Binder design against a Desulfovibrionaceae phosphotransferase

Target phosphotransferase (possibly just one domain): MNELEKKLAELNKRYAADLGGRVGSLEEFLAAYASKGCEDSLEKLYKGAHALAGSARTFGLPDVSVVAKELELAARDKKDAKYLYEKLMLLKNLITS

Starting minibinder: MRIEIEREIENGFIVYNVTVYAKDSKGRLGELKLAIPADNPDQSDAEARASARQRAKRVVKQL

Predicted complex (target, then binder):
């Protein structure tokens, strides 16, 4: 493994260590949408899932990226809170395993 | 630093596979591969490649 690859692996580790916070923010937006029907919170969930899907693909977590994309599309399509929560729980399980 | 970009379709989504050629701290030429998904489905190919190039440069700067 060359020096650049080693440095990227370290950056990937830092990215992975921050995922709990990023997913926690998505969970807060979903909770607000579920409790108050707030379209702003649904929009933030959509945008946050989009950003997560993109960055996870780049930083070596393609499984996280796939589930984040599913959550993004579900938020875009305004699926109900139960469906969105099921996708969020899949995402949480990936980042804790 | 030299950057090459190959556009691919991955699970129905556009991804730019970026190869960066750069010297390491010992002056040795190294190769780094990054996957950069398209930001915006409405971008032209030229706009999306420019964006992917910039995003790849930002990742390299963090190294």
């Amino acid at each position: 493994m060359n020096e650049l690859e080693k440095k990227l692996a370290e950056l990937n580790k830092r990215y992975a260590a921050d995922l709990g916070g990023r997913v926690g923010s998505l969970e807060e937006f979903l909770a607000a949408y579920a409790s108050k029907g707030c379209e702003d919170s649904l929009e933030k969930l959509y945008k946050g899932a989009h950003a997560l899907a993109g960055s996870a693909r780049t930083f070596g977590l393609p499984d996280v990226s796939v589930v984040a994309k599913e959550l993004e599309l579900a938020a875009r399509d305004k699926k109900d809170a139960k469906y969105l929560y099921e996708k969020l729980m899949l995402l949480k399980n990936l980042i804790t395993s | 630093m030299r950057i090459e970009i190959e556009r691919e379709i991955e699970n129905g989504f556009i991804v730019y596979n970026v190869t960066v050629y750069a010297k390491d701290s010992k002056g040795r030429l190294g190769e780094l591969k990054l996957a950069i998904p398209a930001d915006n489905p409405d971008q032209s190919d030229a706009e999306a490649r420019a964006s992917a190039r910039q995003r790849a440069k930002r990742v390299v700067k963090q190294l």

All structures and outcomes here were computed rather than measured, with each effect judged by comparing predicted interfaces.

Candidate 1. If I had to sum up the prediction for Pro37Ile in a word, it'd be "worse". The binder's Pro37, on its third strand, lay against target Gly54 and Arg57, and isoleucine did the same. Binder Ala38 and Leu63 even gained backbone hydrogen bonds to target His50 and Lys7, respectively. The contacts didn't explain the drop, though proline's compact, rigid ring may have suited this spot. The starting design remained the parent.

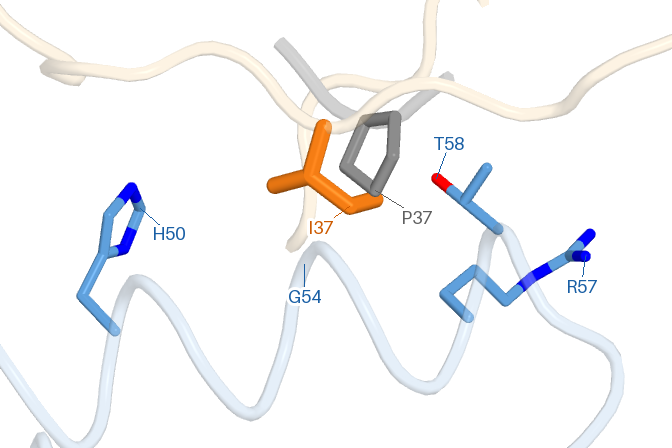
Pro37Ile beside target His50, Gly54, Arg57 and Thr58, with the old side chain gray, the new one orange and target residues blue. Throughout, dashed lines are the polar contacts of just the one model drawn; the text follows the consensus of the predictions, so the two can differ.

Candidate 2. With Glu31Ala introduced, the predicted verdict for binding was essentially no change. This third-strand residue hydrogen-bonded to target Asn2 through its backbone, which alanine could do too. The glutamate side chain apparently contributed little, and the replacement was not kept.

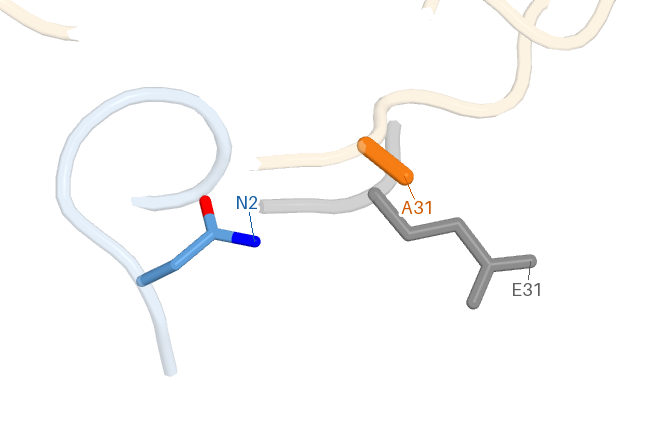
Glu31Ala beside target Asn2.

Candidate 3. Judged against the parent, Ala22Phe/Gln62Asn greatly diminished predicted binding. Binder Ala22, on the second strand, had grazed target Leu4, while Gln62, at the end of the binder's helix, had rested on target Leu11. The variant could not be placed on the target with confidence. Phenylalanine may have been too bulky or asparagine too short, but the pair left that open and was discarded.

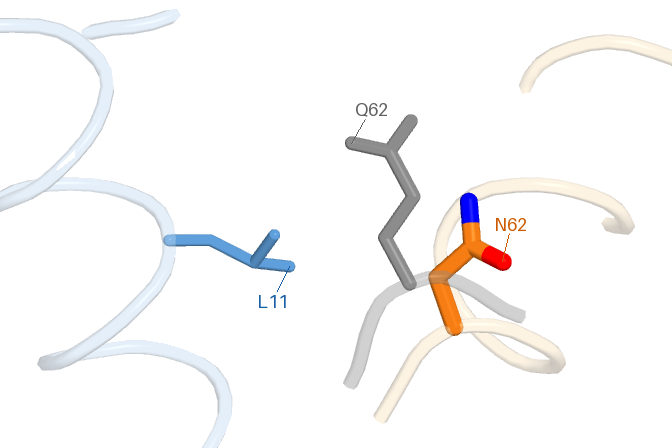
Gln62Asn beside target Leu11.

Candidate 4. My one-word summary of the prediction for Ala35Pro would be "better". Alanine, on the third strand, had lain against target Arg57 and made a backbone hydrogen bond to target Thr58. Proline kept both and also packed against Thr58, while binder Arg28 gained a salt bridge to target Glu3. The ring probably filled the space more fully and steadied the backbone. This became the new parent.

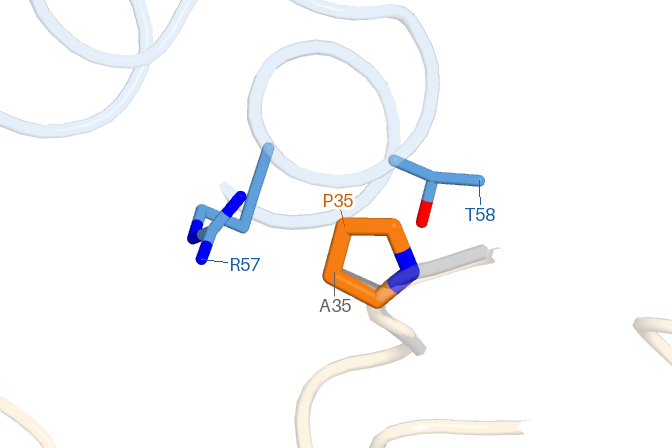
Ala35Pro beside target Arg57 and Thr58.

Candidate 5. For Glu31Gln/Ile36Val, both on the third strand, the computed verdict was impaired binding. Position 31 lost its backbone hydrogen bond to target Asn2 and only brushed Asn2 and Glu5. Valine, like isoleucine, made marginal contact with target Thr58. Since alanine had been tolerated at 31, losing the charge seemed an unlikely cause. A shifted strand or the smaller valine could have been responsible, and neither replacement was kept.

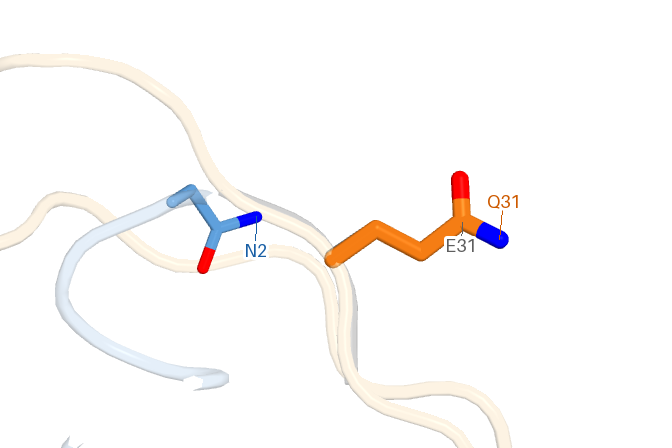
Glu31Gln beside target Asn2.

Candidate 6. Relative to the parent, Ala22Pro/Gln62Leu conferred much weaker predicted binding. Proline sat more fully against target Leu4 than alanine had, and leucine took over glutamine's contact with target Leu11. However, binder Asp24 and Ser25 lost their contact and side-chain hydrogen bond, respectively, with target Glu3. Proline lacks a backbone NH and may have distorted the second strand leading into them, although its effect wasn't isolated. The parent stayed.

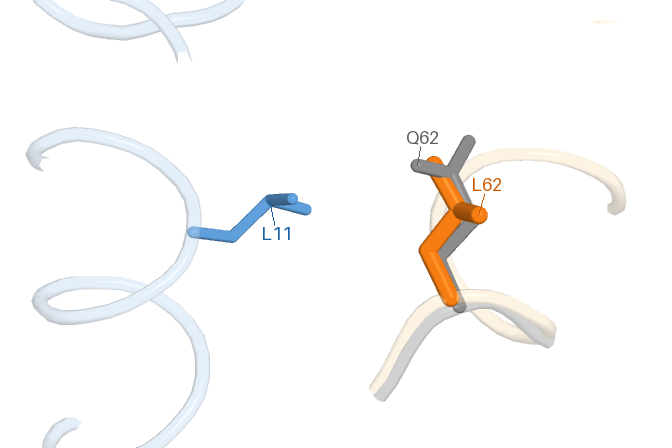
Gln62Leu beside target Leu11.

Candidate 7. In a word, Asn17Leu/Gly30Gln was predicted to be "better". Position 17, on the second strand, had no consistent target contact either way. On the third strand, Gly30 had only skimmed target Asn2 and Leu4, whereas glutamine packed against both and hydrogen-bonded to Asn2. Binder Ile36 also settled against target Thr58. Glutamine's reach and amide tip offered the visible explanation, but Leu17 might have helped the fold. Both were carried forward.

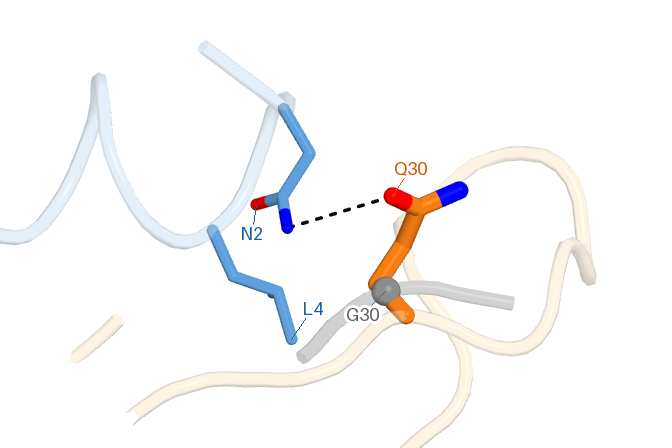
Gly30Gln beside target Asn2 and Leu4.

Candidate 8. Once Ala38Gln/Ala48Ser was introduced, the modelled verdict for binding was improvement. Position 38 lay in the loop after the third strand and position 48 in the binder's helix. Neither touched the target consistently before or after, so their contacts didn't account for the gain. Both went into the parent.

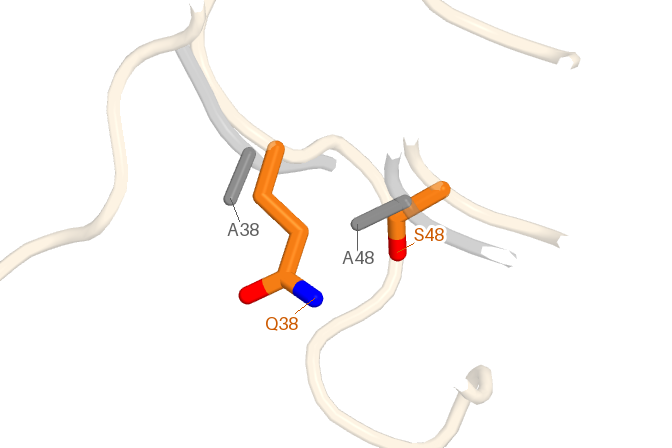
Ala38Gln and Ala48Ser, with no target residue close enough to be drawn.

Candidate 9. Compared with the parent, Arg28Leu/Val59Met diminished predicted binding. Leucine, on the third strand, gave up arginine's salt bridge to target Glu3 and found no lasting partner. In the helix, methionine kept valine's contact with target Phe59 and reached Thr58 too, but binder Leu63 came off target Leu8. The lost charge pair or crowding by the longer methionine could have outweighed the new contact. Both were dropped.

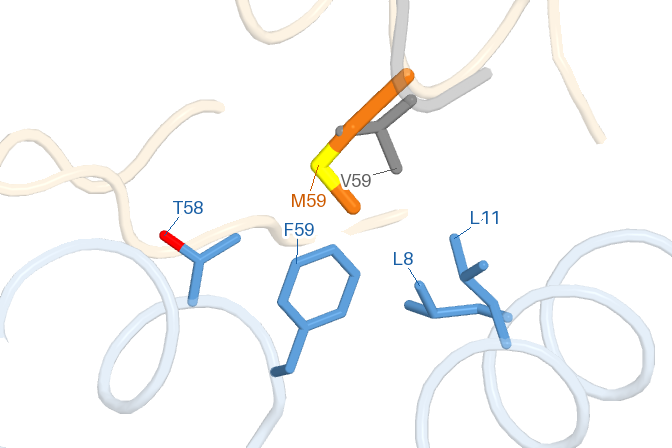
Val59Met beside target Leu8, Leu11, Thr58 and Phe59.

Candidate 10. If I had to give the prediction for Asp24Ala/Leu63Ile one word, it'd be "neutral". Alanine, on the second strand, still touched target Glu3 without aspartate's like charge. At the binder's C-terminus, isoleucine kept leucine's contacts with target Lys7 and Leu11 but missed Leu8. Binder Gln30 traded its hydrogen bond to Asn2 for bonds to the backbone of target Glu3 and Leu4, and binder Arg28 lost its salt bridge. Gains and losses may have cancelled, and the parent was retained.

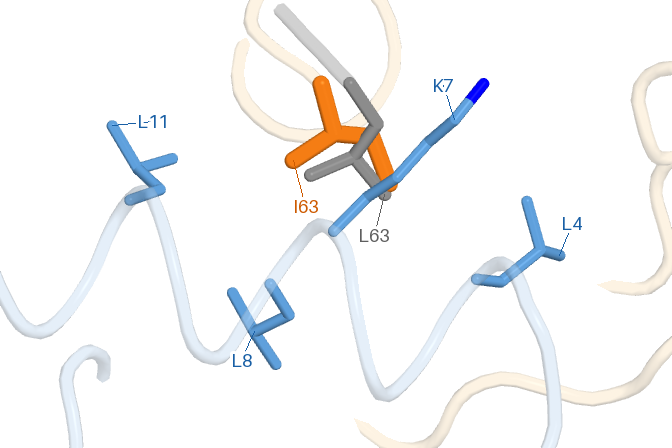
Leu63Ile beside target Leu4, Lys7, Leu8 and Leu11.

Candidate 11. With Leu34Lys/Asp39Thr in place, the predicted verdict was severe impairment. Third-strand Leu34 had packed against target Leu8, and loop residue Asp39 had hydrogen-bonded to target His50 through both backbone and side chain. No reliable bound arrangement emerged for the variant. A charge in that hydrophobic patch was a likely problem, but losing the aspartate could also have mattered. Neither was kept.

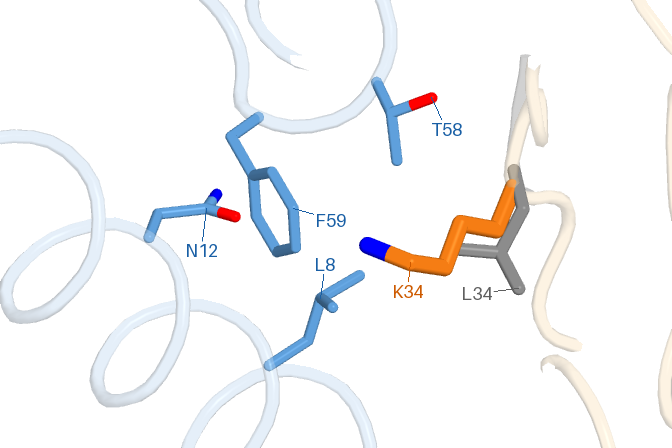
Leu34Lys beside target Leu8, Asn12, Thr58 and Phe59.

Candidate 12. Set against the parent, Leu63Gln sharply reduced predicted binding. The binder's terminal leucine had covered target Lys7, Leu8 and Leu11, and with glutamine the model found no trustworthy placement. This replacement came alone, so the loss could be assigned to it. Given that isoleucine had been tolerated in candidate 10, the site appeared to need a hydrophobic side chain. Leu63 stayed.

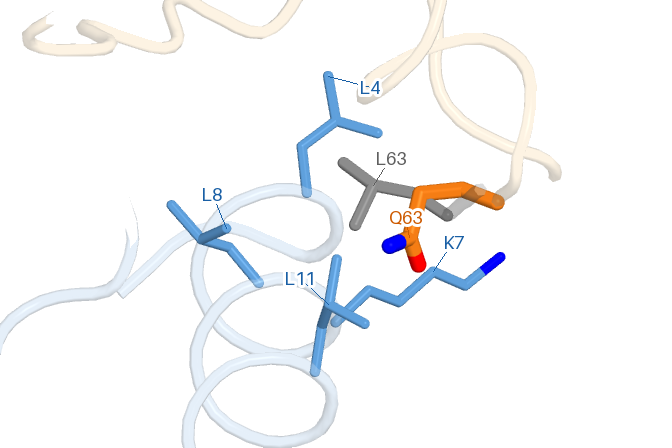
Leu63Gln, with the variant laid onto the parent's pose, beside target Leu4, Lys7, Leu8 and Leu11.

Candidate 13. Summed up briefly, the prediction for Ser25Asn/Pro37Glu was "much worse". Loop residue Ser25 had hydrogen-bonded to target Glu3 through backbone and side chain, while asparagine merely brushed target Lys7. Binder Arg28 lost its bridge to Glu3 as well. Glu37 exchanged proline's packing on target Gly54 and Arg57 for salt bridges to Arg57 and Lys69 and a hydrogen bond to Ser65. Exposed charge pairs compete with water, and these apparently couldn't make up for the losses. The pair was rejected.

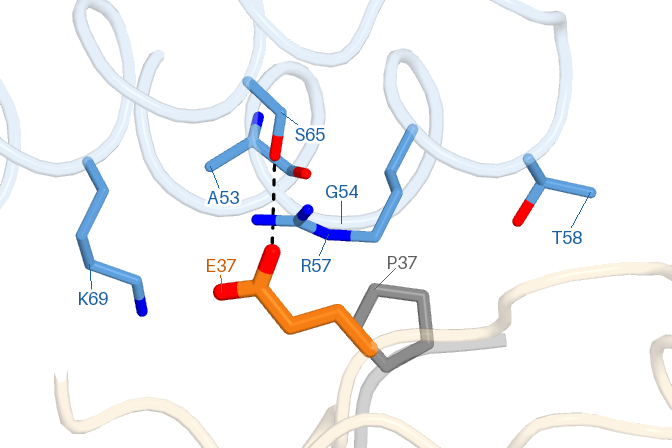
Pro37Glu beside target Ala53, Gly54, Arg57, Thr58, Ser65 and Lys69.

Candidate 14. When Phe13Met/Glu31Phe was introduced, the computed verdict was a large impairment. Methionine, on the second strand, still lay against target Lys69, and Phe31 kept the backbone hydrogen bond to target Asn2. The contacts therefore didn't explain the result. A flat ring may have supported the lysine's hydrocarbon stem better, or a bulky residue may have been unwelcome at 31. The parent was unchanged.

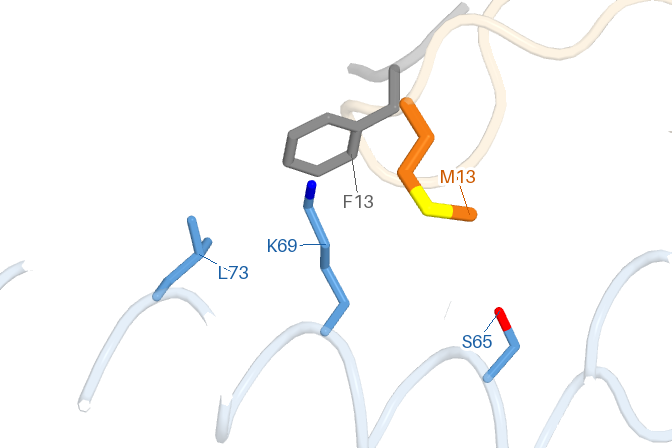
Phe13Met beside target Ser65, Lys69 and Leu73.

Candidate 15. Judged against the parent, Ser25Lys/Pro35Glu conferred diminished binding in the model. Lys25 lost serine's hydrogen bonds to target Glu3 and sat near the like charge of target Lys7, and binder Arg28 again lost its salt bridge. Glu35 added a salt bridge to target Arg57 and kept the backbone bond to Thr58, but lacked proline's packing on that threonine. As in candidate 13, replacing Ser25 coincided with the loop letting go of Glu3, though either replacement could have been costly. Neither was carried forward.

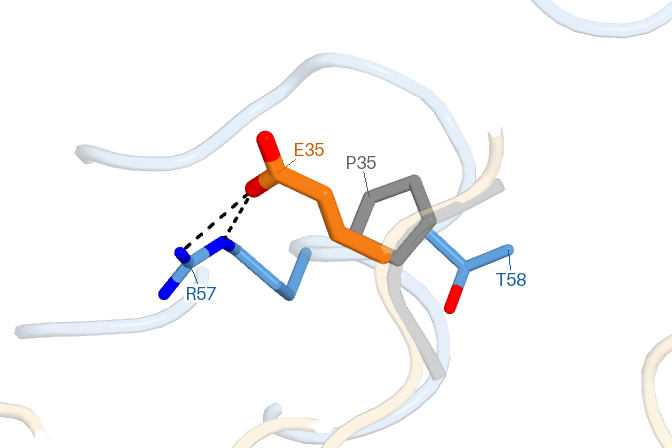
Pro35Glu beside target Arg57 and Thr58.

Candidate 16. My short summary of the prediction for Ile36Ser/Pro37Glu would be "far worse". Serine lost isoleucine's contact with target Thr58, and glutamate swapped proline's packing for a salt bridge to target Arg57. The binder also lost its Glu10 bridge to Arg57, its Phe13 contact with Lys69 and its Leu34 contact with Leu8. Instead, binder Ser51 and Arg55 met target Arg57 and Thr58, respectively. Stripping these nonpolar side chains from the third strand seemed to have shifted the whole binder, and both replacements were discarded.

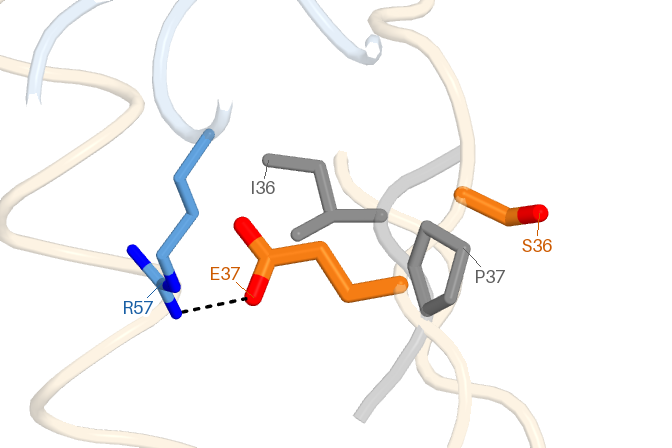
Pro37Glu and Ile36Ser, with the old binder laid onto the new pose, beside target Arg57.

The best design overall was candidate 8, carrying Asn17Leu/Gly30Gln/Ala35Pro/Ala38Gln/Ala48Ser. It had a confidently modelled interface and was predicted to bind far better than the starting design.

Final sequence: MRIEIEREIENGFIVYLVTVYAKDSKGRLQELKLPIPQDNPDQSDAESRASARQRAKRVVKQL

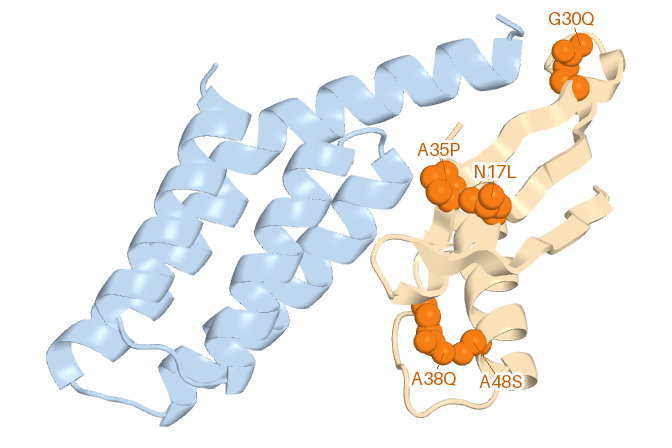
The whole final complex, with the target pale blue, the binder pale orange and side chains that differ from the start shown as orange spheres.

The predictions favored hydrophobic cover for target Leu4, Leu8, Leu11 and Phe59, supplied by binder Leu32, Leu34, Val59 and especially Leu63. Against target Gly54, Arg57 and Thr58, they favored the nonpolar binder run Pro35, Ile36 and Pro37. Around these patches, the best design paired binder Ser25 and Arg28 with target Glu3, Gln30 with Asn2, Glu10 with Arg57, Asp39 with His50 and Phe13 with Lys69. Binder position 31 contributed through its backbone and tolerated alanine.

The clearest things to avoid were a polar side chain at binder position 63 and giving up Pro37. With less certainty, because the replacements came in pairs, the predictions also disfavored a charge at 34, smaller residues at 36, and replacing Ala22, Gln62 or Ser25. Every candidate that traded a proline for a salt bridge to target Arg57 had weaker predicted binding.